# What does SdhE ask of an antibody Fv?

The target, FAD assembly factor SdhE from Gammaproteobacteria: MKEDIIYKKLNFKARRGMKETTHVINKIMNNYKSLSLSEKEELEELLDMNDQDLFDLIFKDNLNFKKKFPNIKRYVE

The starting Fv: VH: QVQLQESGPGLVKPSETLSLTCTVSGFSVSKRSRHWVRQAPGKGLEWLGVILSAAFTHYNTPFTSRLTISVDTSKNQFSLKLSSVTAADTAVYYCARVDYPALLHWGQGTLVTVSS VL: EIVLTQSPDFQSVTPKEKVTITCRASQSIGRSLHWYQQKPDQSPKLLIKHASQLESGIPSRFSGSGSGTDFTLTINSLEAEDAATYYCQQTYSDQRTFGQGTKLEIK

Modelled complex:
Amino acid sequence: MKEDIIYKKLNFKARRGMKETTHVINKIMNNYKSLSLSEKEELEELLDMNDQDLFDLIFKDNLNFKKKFPNIKRYVE
Amino acid sequence: QVQLQESGPGLVKPSETLSLTCTVSGFSVSKRSRHWVRQAPGKGLEWLGVILSAAFTHYNTPFTSRLTISVDTSKNQFSLKLSSVTAADTAVYYCARVDYPALLHWGQGTLVTVSS
Amino acid sequence: EIVLTQSPDFQSVTPKEKVTITCRASQSIGRSLHWYQQKPDQSPKLLIKHASQLESGIPSRFSGSGSGTDFTLTINSLEAEDAATYYCQQTYSDQRTFGQGTKLEIK
């Protein structure tokens, strides 16, 4: 019940301008209820990045993405 | 620059509620995970719990029935309430903010003594 | 609960020596282990995150290694200012825990 409210707040932040970053974020959000505390922390960090920085990190600098987000990386190729 | 400062009563009577506030400057209190950690005199660090930016809370198991962590965004503060205290709750209490994955920003700590 | 056991509890050390502190986890925690330094009457200070990543502003004489259950903090050439208590912390479990601490004193 409290998690449903939190999910809705985060899902609102998951609305991005770029479809590539939206797709990645939606993969994570689809698993929200099963995320560990560390994965929830990583998700919130990721949602605070602007779209271009997130896109660049995931798609142009993937090794550093995996170092920065070692837990949530399993939801992202 | 990010700063955190604990405030609250230094003395609390047994069975009462310990209540502390962490005032945050240099960032919004609603950003990043915010943690409470305590340290009994001469002892090690003990993690108490966390509140995430979306207000998700998680508490260390021994404290789940007594601990509440909350946020007041209008005052840029987050708070700790620990009910039914005993002498075992005497400690220095720290508020801390994550720079994922670890606790980078710490307050200076405040001693709370539980005594009659 | 994941228990972190540090060794030694206490060590008296000579300046310029290499110092090694270990942290052993009761189960595998990957690399989700962090090291803090706490000087007397001060707040803890982050040194190492993710087992081996040196935090910005921390002297390069500090290093961390390990994964799984066995982790090491190394001070390559000890300085007097390194006299402190050192704690490991795991963030693998939602029940975050610290080690019991290792106190270093200067001879």
């Amino acid at each position: 019940m409290k998690e449903d409210i939190i999910y809705k707040k985060l899902n609102f932040k998951a609305r991005r301008g770029m479809k590539e970053t939206t797709h990645v974020i939606n993969k994570i959000m689809n698993n929200y209820k099963s995320l560990s505390l560390s994965e929830k922390e990583e998700l919130e960090e990721l949602l605070d990045m602007n779209d271009q920085d997130l896109f660049d990190l995931i798609f142009k600098d993937n090794l550093n993405f995996k170092k920065k987000f070692p837990n949530i990386k399993r939801y992202v190729e | 620059q990010v700063q955190l400062q604990e405030s609250g009563p230094g003395l609390v009577k047994p069975s009462e509620t310990l209540s502390l506030t962490c005032t945050v400057s240099g960032f919004s209190v609603s950003k990043r995970s915010r943690h409470w950690v305590r340290q009994a005199p001469g002892k090690g660090l003990e993690w108490l719990g966390v509140i995430l930016s979306a207000a998700f809370t998680h508490y260390n198991t021994p404290f789940t029935s007594r601990l509440t962590i909350s946020v007041d965004t209008s005052k840029n503060q987050f708070s700790l309430k620990l009910s039914s205290v005993t002498a075992a709750d005497t400690a220095v209490y720290y508020c801390a903010r994550v720079d994922y994955p670890a606790l980078l920003h710490w307050g200076q700590g405040t001693l709370v003594t539980v005594s009659s | 609960e994941i228990v972190l056991t540090q060794s030694p509890d206490f060590q008296s050390v000579t300046p310029k020596e290499k110092v090694t502190i270990t942290c052993r986890a009761s189960q595998s925690i990957g690399r989700s282990l962090h090291w803090y330094q706490q000087k007397p009457d001060q707040s803890p200070k982050l040194l190492i995150k993710h087992a081996s990543q040196l935090e910005s502003g921390i002297p390069s004489r500090f290093s961390g290694s390990g994964s799984g259950t066995d982790f090491t903090l190394t001070i390559n050439s000890l300085e007097a200012e390194d006299a402190a208590t050192y704690y490991c912390q795991q963030t693998y479990s939602d029940q975050r825990t610290f080690g019991q601490g290792t106190k270093l004193e200067i001879k």

The site centred on an SdhE helix carrying hydrophobic Leu37, followed by the acidic Glu41, Glu42, Glu44, Glu45 and Asp48. VH Trp47 and CDR-H2 gathered around Leu37, VL Arg96 paired with Glu41, and VH Arg32 paired with Glu45 and Asp48. Ile6 and Leu10 formed one flank, and the region around Pro70 the other.

Antibody residues are marked VH or VL, and unmarked residues belong to SdhE. Numbering runs sequentially along each chain. Every structure and change in binding here was computed, and none was measured.

## CDR-H3 and its neighbours on the acidic helix

The first step, asparagine in place of VH Pro101, came out positive for predicted binding against the starting design. Proline had made no lasting contact, whereas the amide hydrogen-bonded to Glu41, Asn71 and the Ser38 backbone and rested against Glu42. Added polarity, a freer loop backbone or both may have helped. This variant became the current lead.

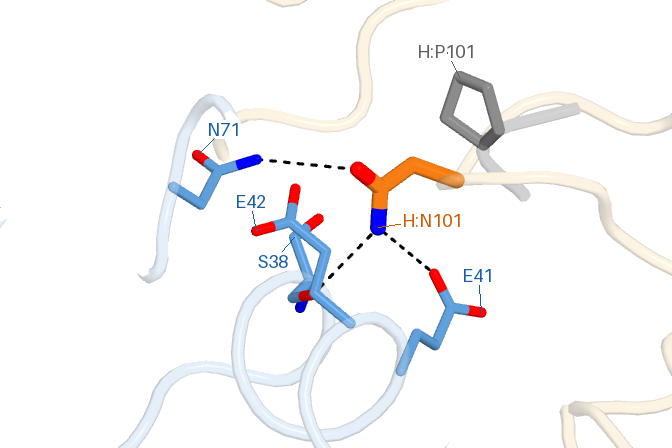
Asparagine (orange) in place of VH Pro101 (gray), with SdhE Ser38, Glu41, Glu42 and Asn71 in blue. In every panel, a dashed line is a polar contact in that particular model; only those that persist from model to model count as bonds in the text.

With lysine in place of VH Ser33 and tryptophan in place of VL Gln53, modelled binding was weaker than for the current lead. Lysine traded serine's hydrogen bond to Glu41 for a salt bridge to Glu45, while VH Arg32 and VH Tyr100 lost contacts with that same glutamate. Tryptophan lay against Lys67 and Lys68 but gave up a hydrogen bond to the Lys67 backbone. Either trade could have been responsible.

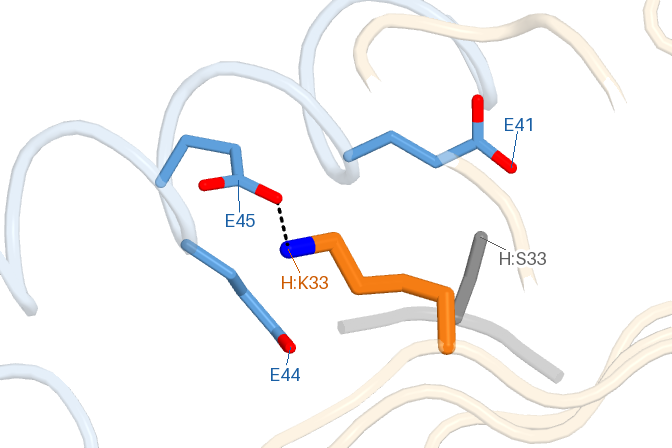
Lysine in place of VH Ser33, with Glu41, Glu44 and Glu45.

Introducing lysine in place of VH Leu52 and tyrosine in place of VH Asn101 gave a large decline in predicted binding. Leucine had lain against Lys40 and Glu44, and asparagine had supplied hydrogen bonds. The variant could not be placed reliably on SdhE, so its contacts offered no explanation.

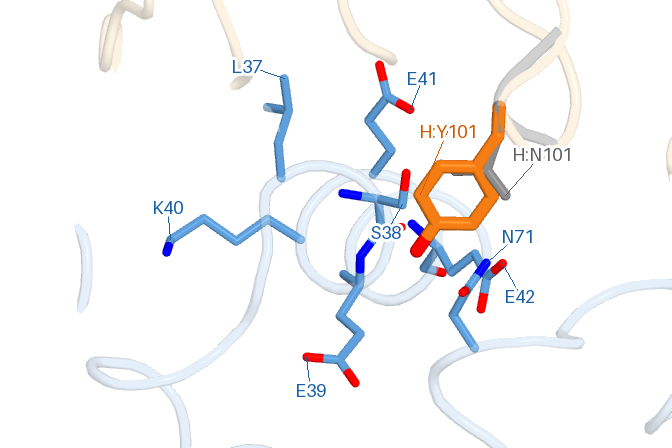
Tyrosine in place of VH Asn101, overlaid on the earlier pose near Ser38, Glu41, Glu42 and Asn71.

With glycine in place of VH Ala55 and leucine in place of VH Val98, computed binding improved. Glycine, like alanine, only grazed Ile6, and leucine kept valine's contact with Glu41. Elsewhere, VH Leu52 regained contact with Glu41, as did VH Phe56 and VH His58 with Leu37, while VH Asn101 let go of Ser38 and Glu41. CDR-H2 may have seated better, though neither replacement was tested alone. Both were carried into the current lead.

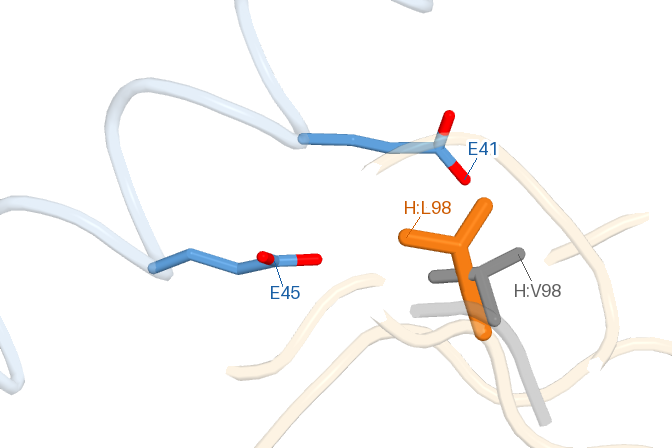
Leucine in place of VH Val98, with Glu41 and Glu45.

## CDR-H2 and the CDR3 loops, from Leu37 to Asp48

Following a step with tyrosine in place of both VH Ser53 and VL Arg96, the Fv was predicted to bind about as strongly as before. The VH tyrosine lost serine's side-chain hydrogen bond to Glu44 but kept the backbone one. The VL tyrosine exchanged the Glu41 salt bridge for a hydrogen bond and packing, which may have compensated. The current lead stayed.

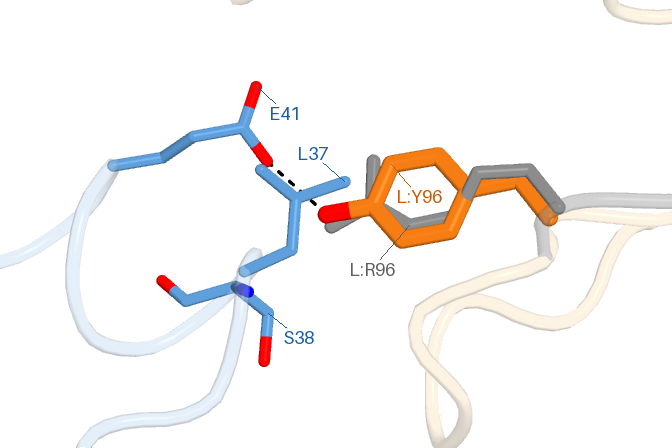
Tyrosine in place of VL Arg96, with Leu37, Ser38 and Glu41.

Computed against the current lead, glutamate in place of VH Leu52 was negative for binding. Leucine had spanned Leu37, Lys40, Glu41 and Glu44. Glutamate kept Leu37 and formed a salt bridge with Lys40, but VH Trp47 left Leu37, and hydrogen bonds from VH His35 to Glu41 and from the VH Ser53 backbone to Glu44 disappeared. Charged side chains have hydrocarbon stems, and covering those probably suited this acidic patch better than adding another acid.

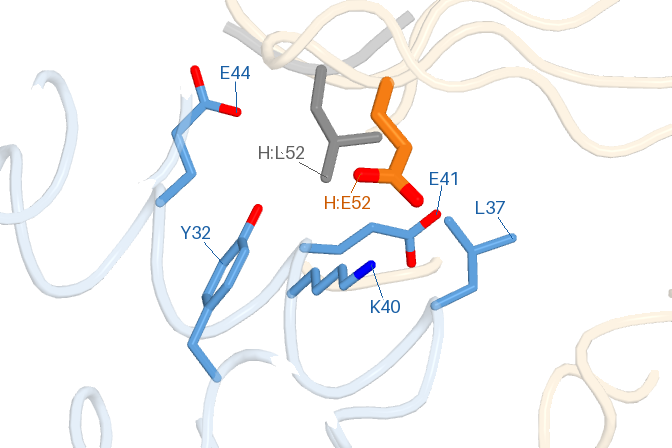
Glutamate in place of VH Leu52, with Leu37, Lys40, Glu41 and Glu44.

With phenylalanine in place of VH Ser53 and threonine in place of VH Gly55, expected binding was about the same as for the current lead. The ring reached Ile6, Leu10, Lys40, Leu43 and Glu44, while threonine remained peripheral. However, serine's hydroxyl bond was gone, VH Leu52 lost Leu37 and Glu44, and VH Ala54 lost Leu10. New packing apparently just displaced old.

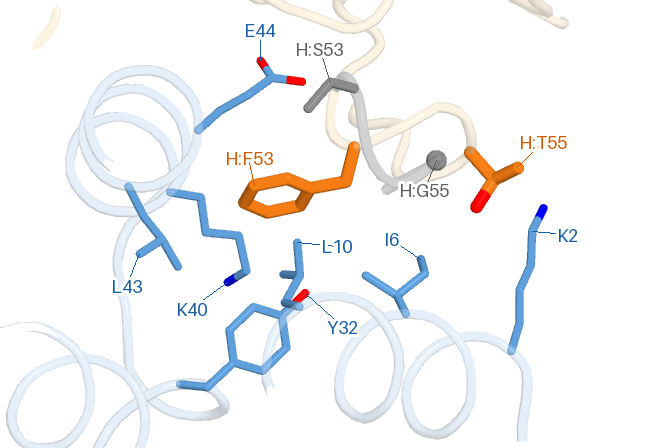
Phenylalanine in place of VH Ser53 and threonine in place of VH Gly55, with Ile6, Leu10, Lys40, Leu43 and Glu44.

Introducing glutamate in place of VH Asp99 produced no real shift in predicted binding. Aspartate had sat near the like-charged Glu45, and glutamate only brushed it. Since the charge was retained, this step did not test whether removing it would help.

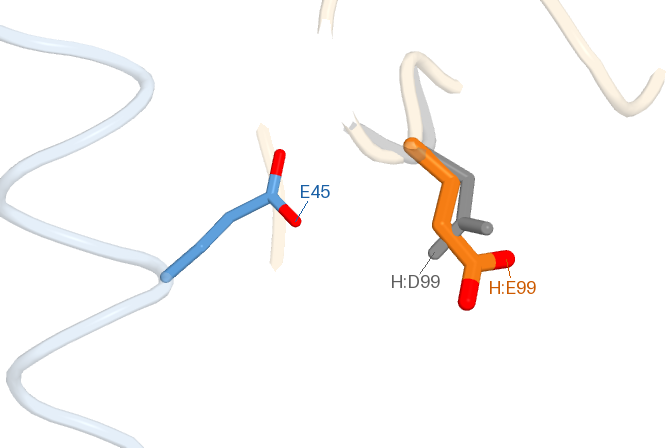
Glutamate in place of VH Asp99, with Glu45.

With asparagine in place of VH Ser53 and tryptophan in place of VH Asn101, modelled binding weakened. The new asparagine held Glu44 only through its backbone. Tryptophan kept the Pro70 contact and added packing and a hydrogen bond at Lys68. Meanwhile, VH Arg32 lost its Asp48 salt bridge and VH Tyr100 its backbone bond to Glu45, so gains at the rim may have cost grip on the helix.

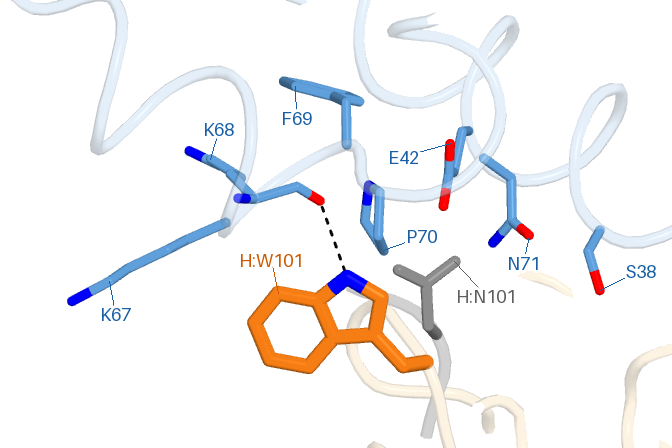
Tryptophan in place of VH Asn101, with Glu42, Lys68, Pro70 and Asn71.

After lysine went in place of VH Ser53 and leucine in place of VH Ala54, the Fv was predicted to bind more weakly. Lysine formed salt bridges with Glu45 and Asp48, and leucine extended alanine's packing to Lys9 and Glu44. Yet VH Arg32 lost Asp48 and VH Tyr100 lost Glu45. As in the second step, an added lysine may have competed for acids that already had partners.

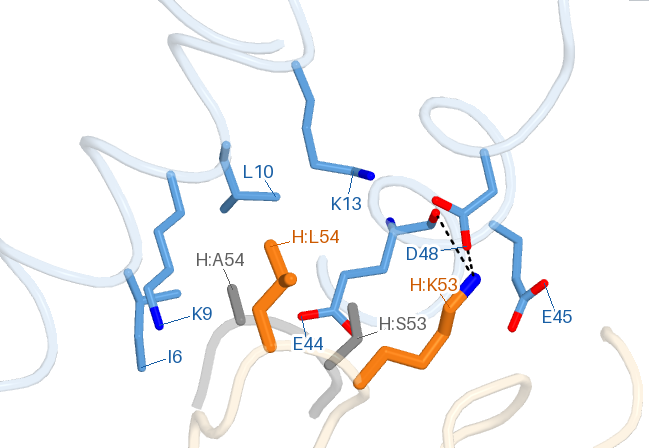
Lysine in place of VH Ser53 and leucine in place of VH Ala54, with Lys9, Leu10, Glu44, Glu45 and Asp48.

## The Pro70 flank and the Leu37 end of the helix

Glycine in place of VL His50 was flat for computed binding against the current lead. Histidine's contact with Pro70 vanished, while VH Ala54 picked up Lys9. That CDR-L2 contact seemed to contribute little.

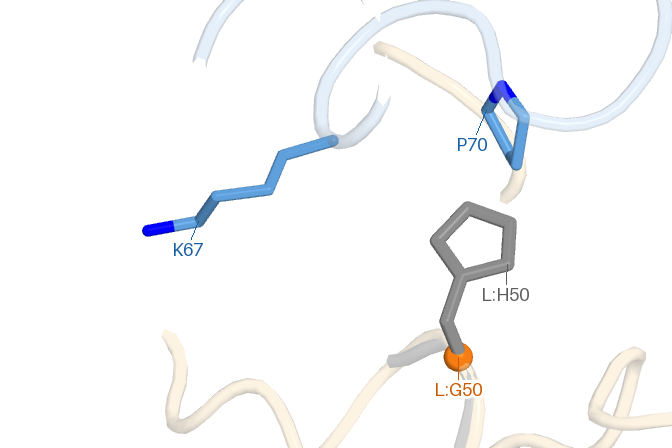
Glycine in place of VL His50, with Lys67 and Pro70.

With tyrosine in place of VL Arg96, this time alone, predicted binding roughly matched the current lead. Tyrosine still touched Leu37 and hydrogen-bonded to Glu41 and the Ser38 backbone, although VL Thr91 lost its bond to Ser38 and VH Leu52 left Leu37. A neutral hydrogen-bond donor could apparently stand in for the salt bridge.

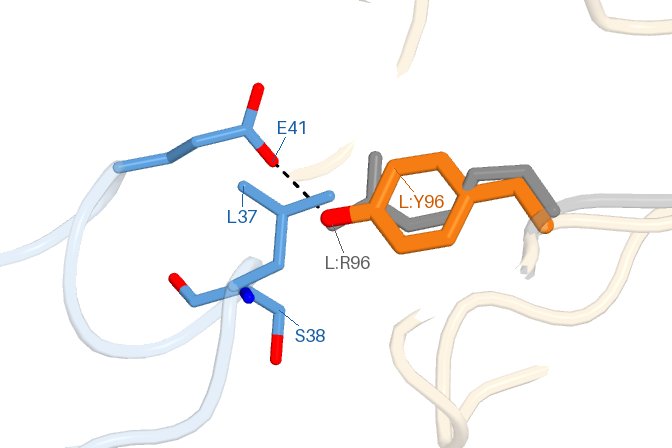
Tyrosine in place of VL Arg96, beside Leu37, Ser38 and Glu41.

Putting phenylalanine in place of VH Tyr100 brought no appreciable shift in modelled binding. Contact with Lys68 went, but packing against Glu45 and Phe69 remained, as did the backbone bond to Glu45. The hydroxyl looked dispensable.

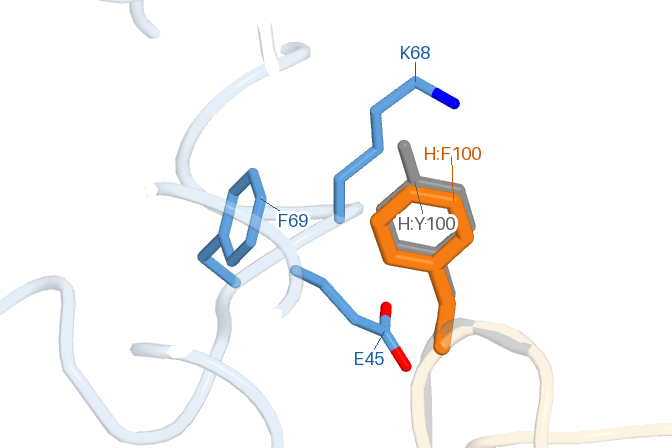
Phenylalanine in place of VH Tyr100, with Glu45, Lys68 and Phe69.

With tyrosine in place of VH Ser53 and glutamate in place of VL Arg96, predicted binding weakened. Tyrosine again kept only the backbone bond to Glu44. Glutamate lost arginine's hold on Leu37, Ser38 and Glu41 and set a negative charge beside Glu41. Because the same VH tyrosine had been tolerated earlier, the VL glutamate was the likelier cause.

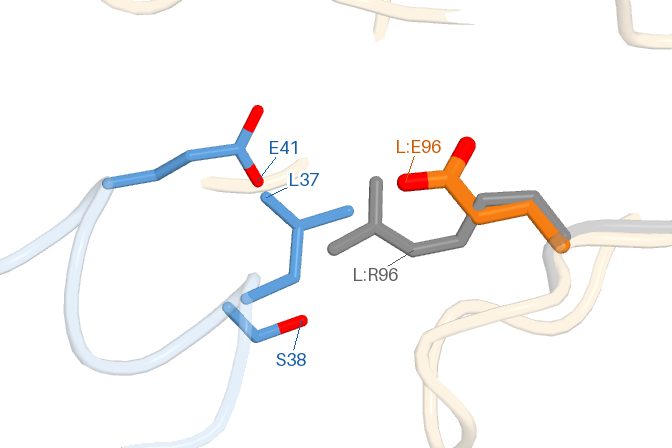
Glutamate in place of VL Arg96, with Leu37, Ser38 and Glu41.

Following a step with glycine in place of VH His58, the Fv was expected to bind about as strongly as before. Histidine's contact with Leu37 disappeared, and VH Phe56 left Ile6. The other residues around Leu37 probably covered it adequately.

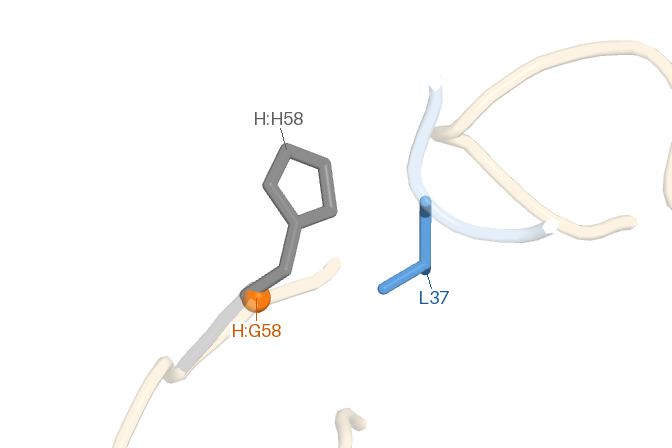
Glycine in place of VH His58, with Leu37.

## CDR-H1 and CDR-H3 around Glu45

Compared with the current lead, histidine in place of VH Arg32 plus proline in place of VH Tyr100 was flat for computed binding. Histidine lost the Asp48 salt bridge and scarcely reached Glu45. Proline touched Glu45 but, lacking a backbone NH, could not donate a hydrogen bond. VH Ser33 and VH Leu52 left Glu41, while VH Asn101 recovered its bonds to Ser38 and Glu41, perhaps offsetting the losses.

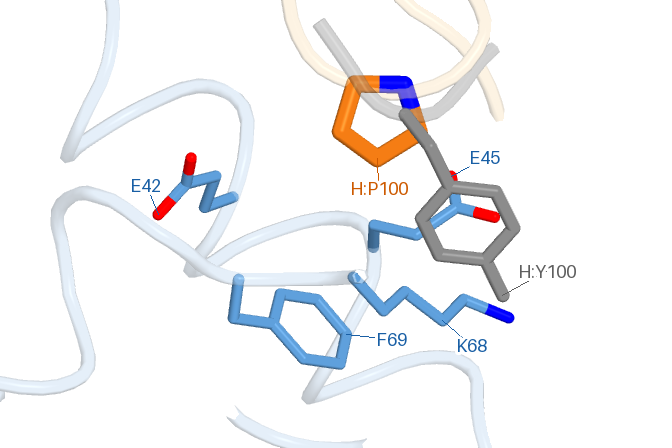
Proline in place of VH Tyr100, with Glu42, Glu45, Lys68 and Phe69.

With asparagine in place of VH Tyr100, predicted binding was about level with the current lead. The backbone bond to Glu45 survived, and ring packing gave way to hydrogen bonds with Glu45 and the Lys68 backbone. VH Phe56 lost Ile6 and VH Asn101 lost Pro70. An aromatic ring seemed optional here.

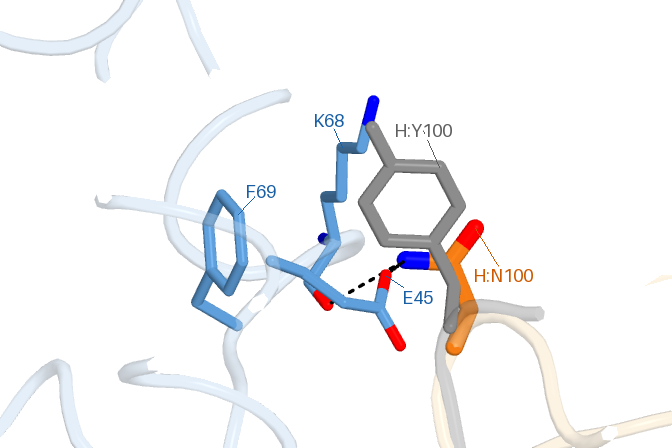
Asparagine in place of VH Tyr100, with Glu45, Lys68 and Phe69.

## The interface as a whole

The best design carried asparagine in place of VH Pro101, glycine in place of VH Ala55 and leucine in place of VH Val98. It was predicted to bind far better than the starting Fv.

Its sequence: VH: QVQLQESGPGLVKPSETLSLTCTVSGFSVSKRSRHWVRQAPGKGLEWLGVILSAGFTHYNTPFTSRLTISVDTSKNQFSLKLSSVTAADTAVYYCARLDYNALLHWGQGTLVTVSS VL: EIVLTQSPDFQSVTPKEKVTITCRASQSIGRSLHWYQQKPDQSPKLLIKHASQLESGIPSRFSGSGSGTDFTLTINSLEAEDAATYYCQQTYSDQRTFGQGTKLEIK

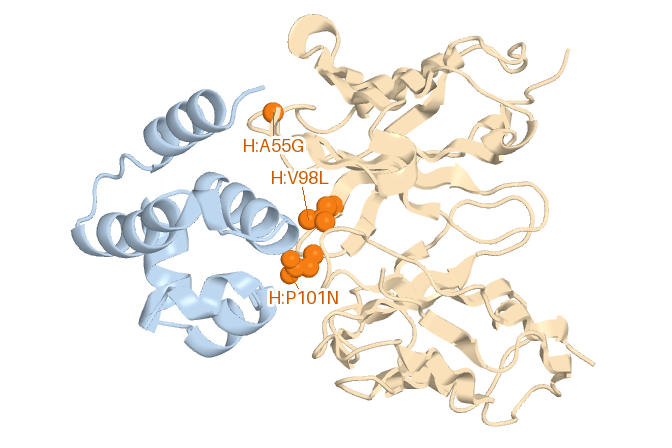
The final complex, with SdhE pale blue, the Fv pale orange and side chains that differ from the start as orange spheres.

The predictions favored hydrophobic cover over Leu37 and the neighbouring side-chain stems, with leucine at VH 52 supported by VH Trp47, VH Val50 and VH Phe56. They also favored hydrogen-bond donors facing the acids: VH Ser33, VH His35 and arginine or tyrosine at VL 96 for Glu41, and the backbone of VH 53 and VH 54 for Glu44. Small, polar asparagine was preferred at VH 101, although its partners shifted between models, and glycine at VH 55 with leucine at VH 98 helped as a pair.

VH 100 accepted varied side chains, and VH 58 and VL 50 could each do without theirs. The models argued against acids at VH 52 or VL 96. Less certainly, since these came in paired replacements, they disfavored large aromatics at VH 101 and lysines at VH 33, VH 52 or VH 53. A new salt bridge brought no predicted benefit when existing contacts along the helix were lost with it.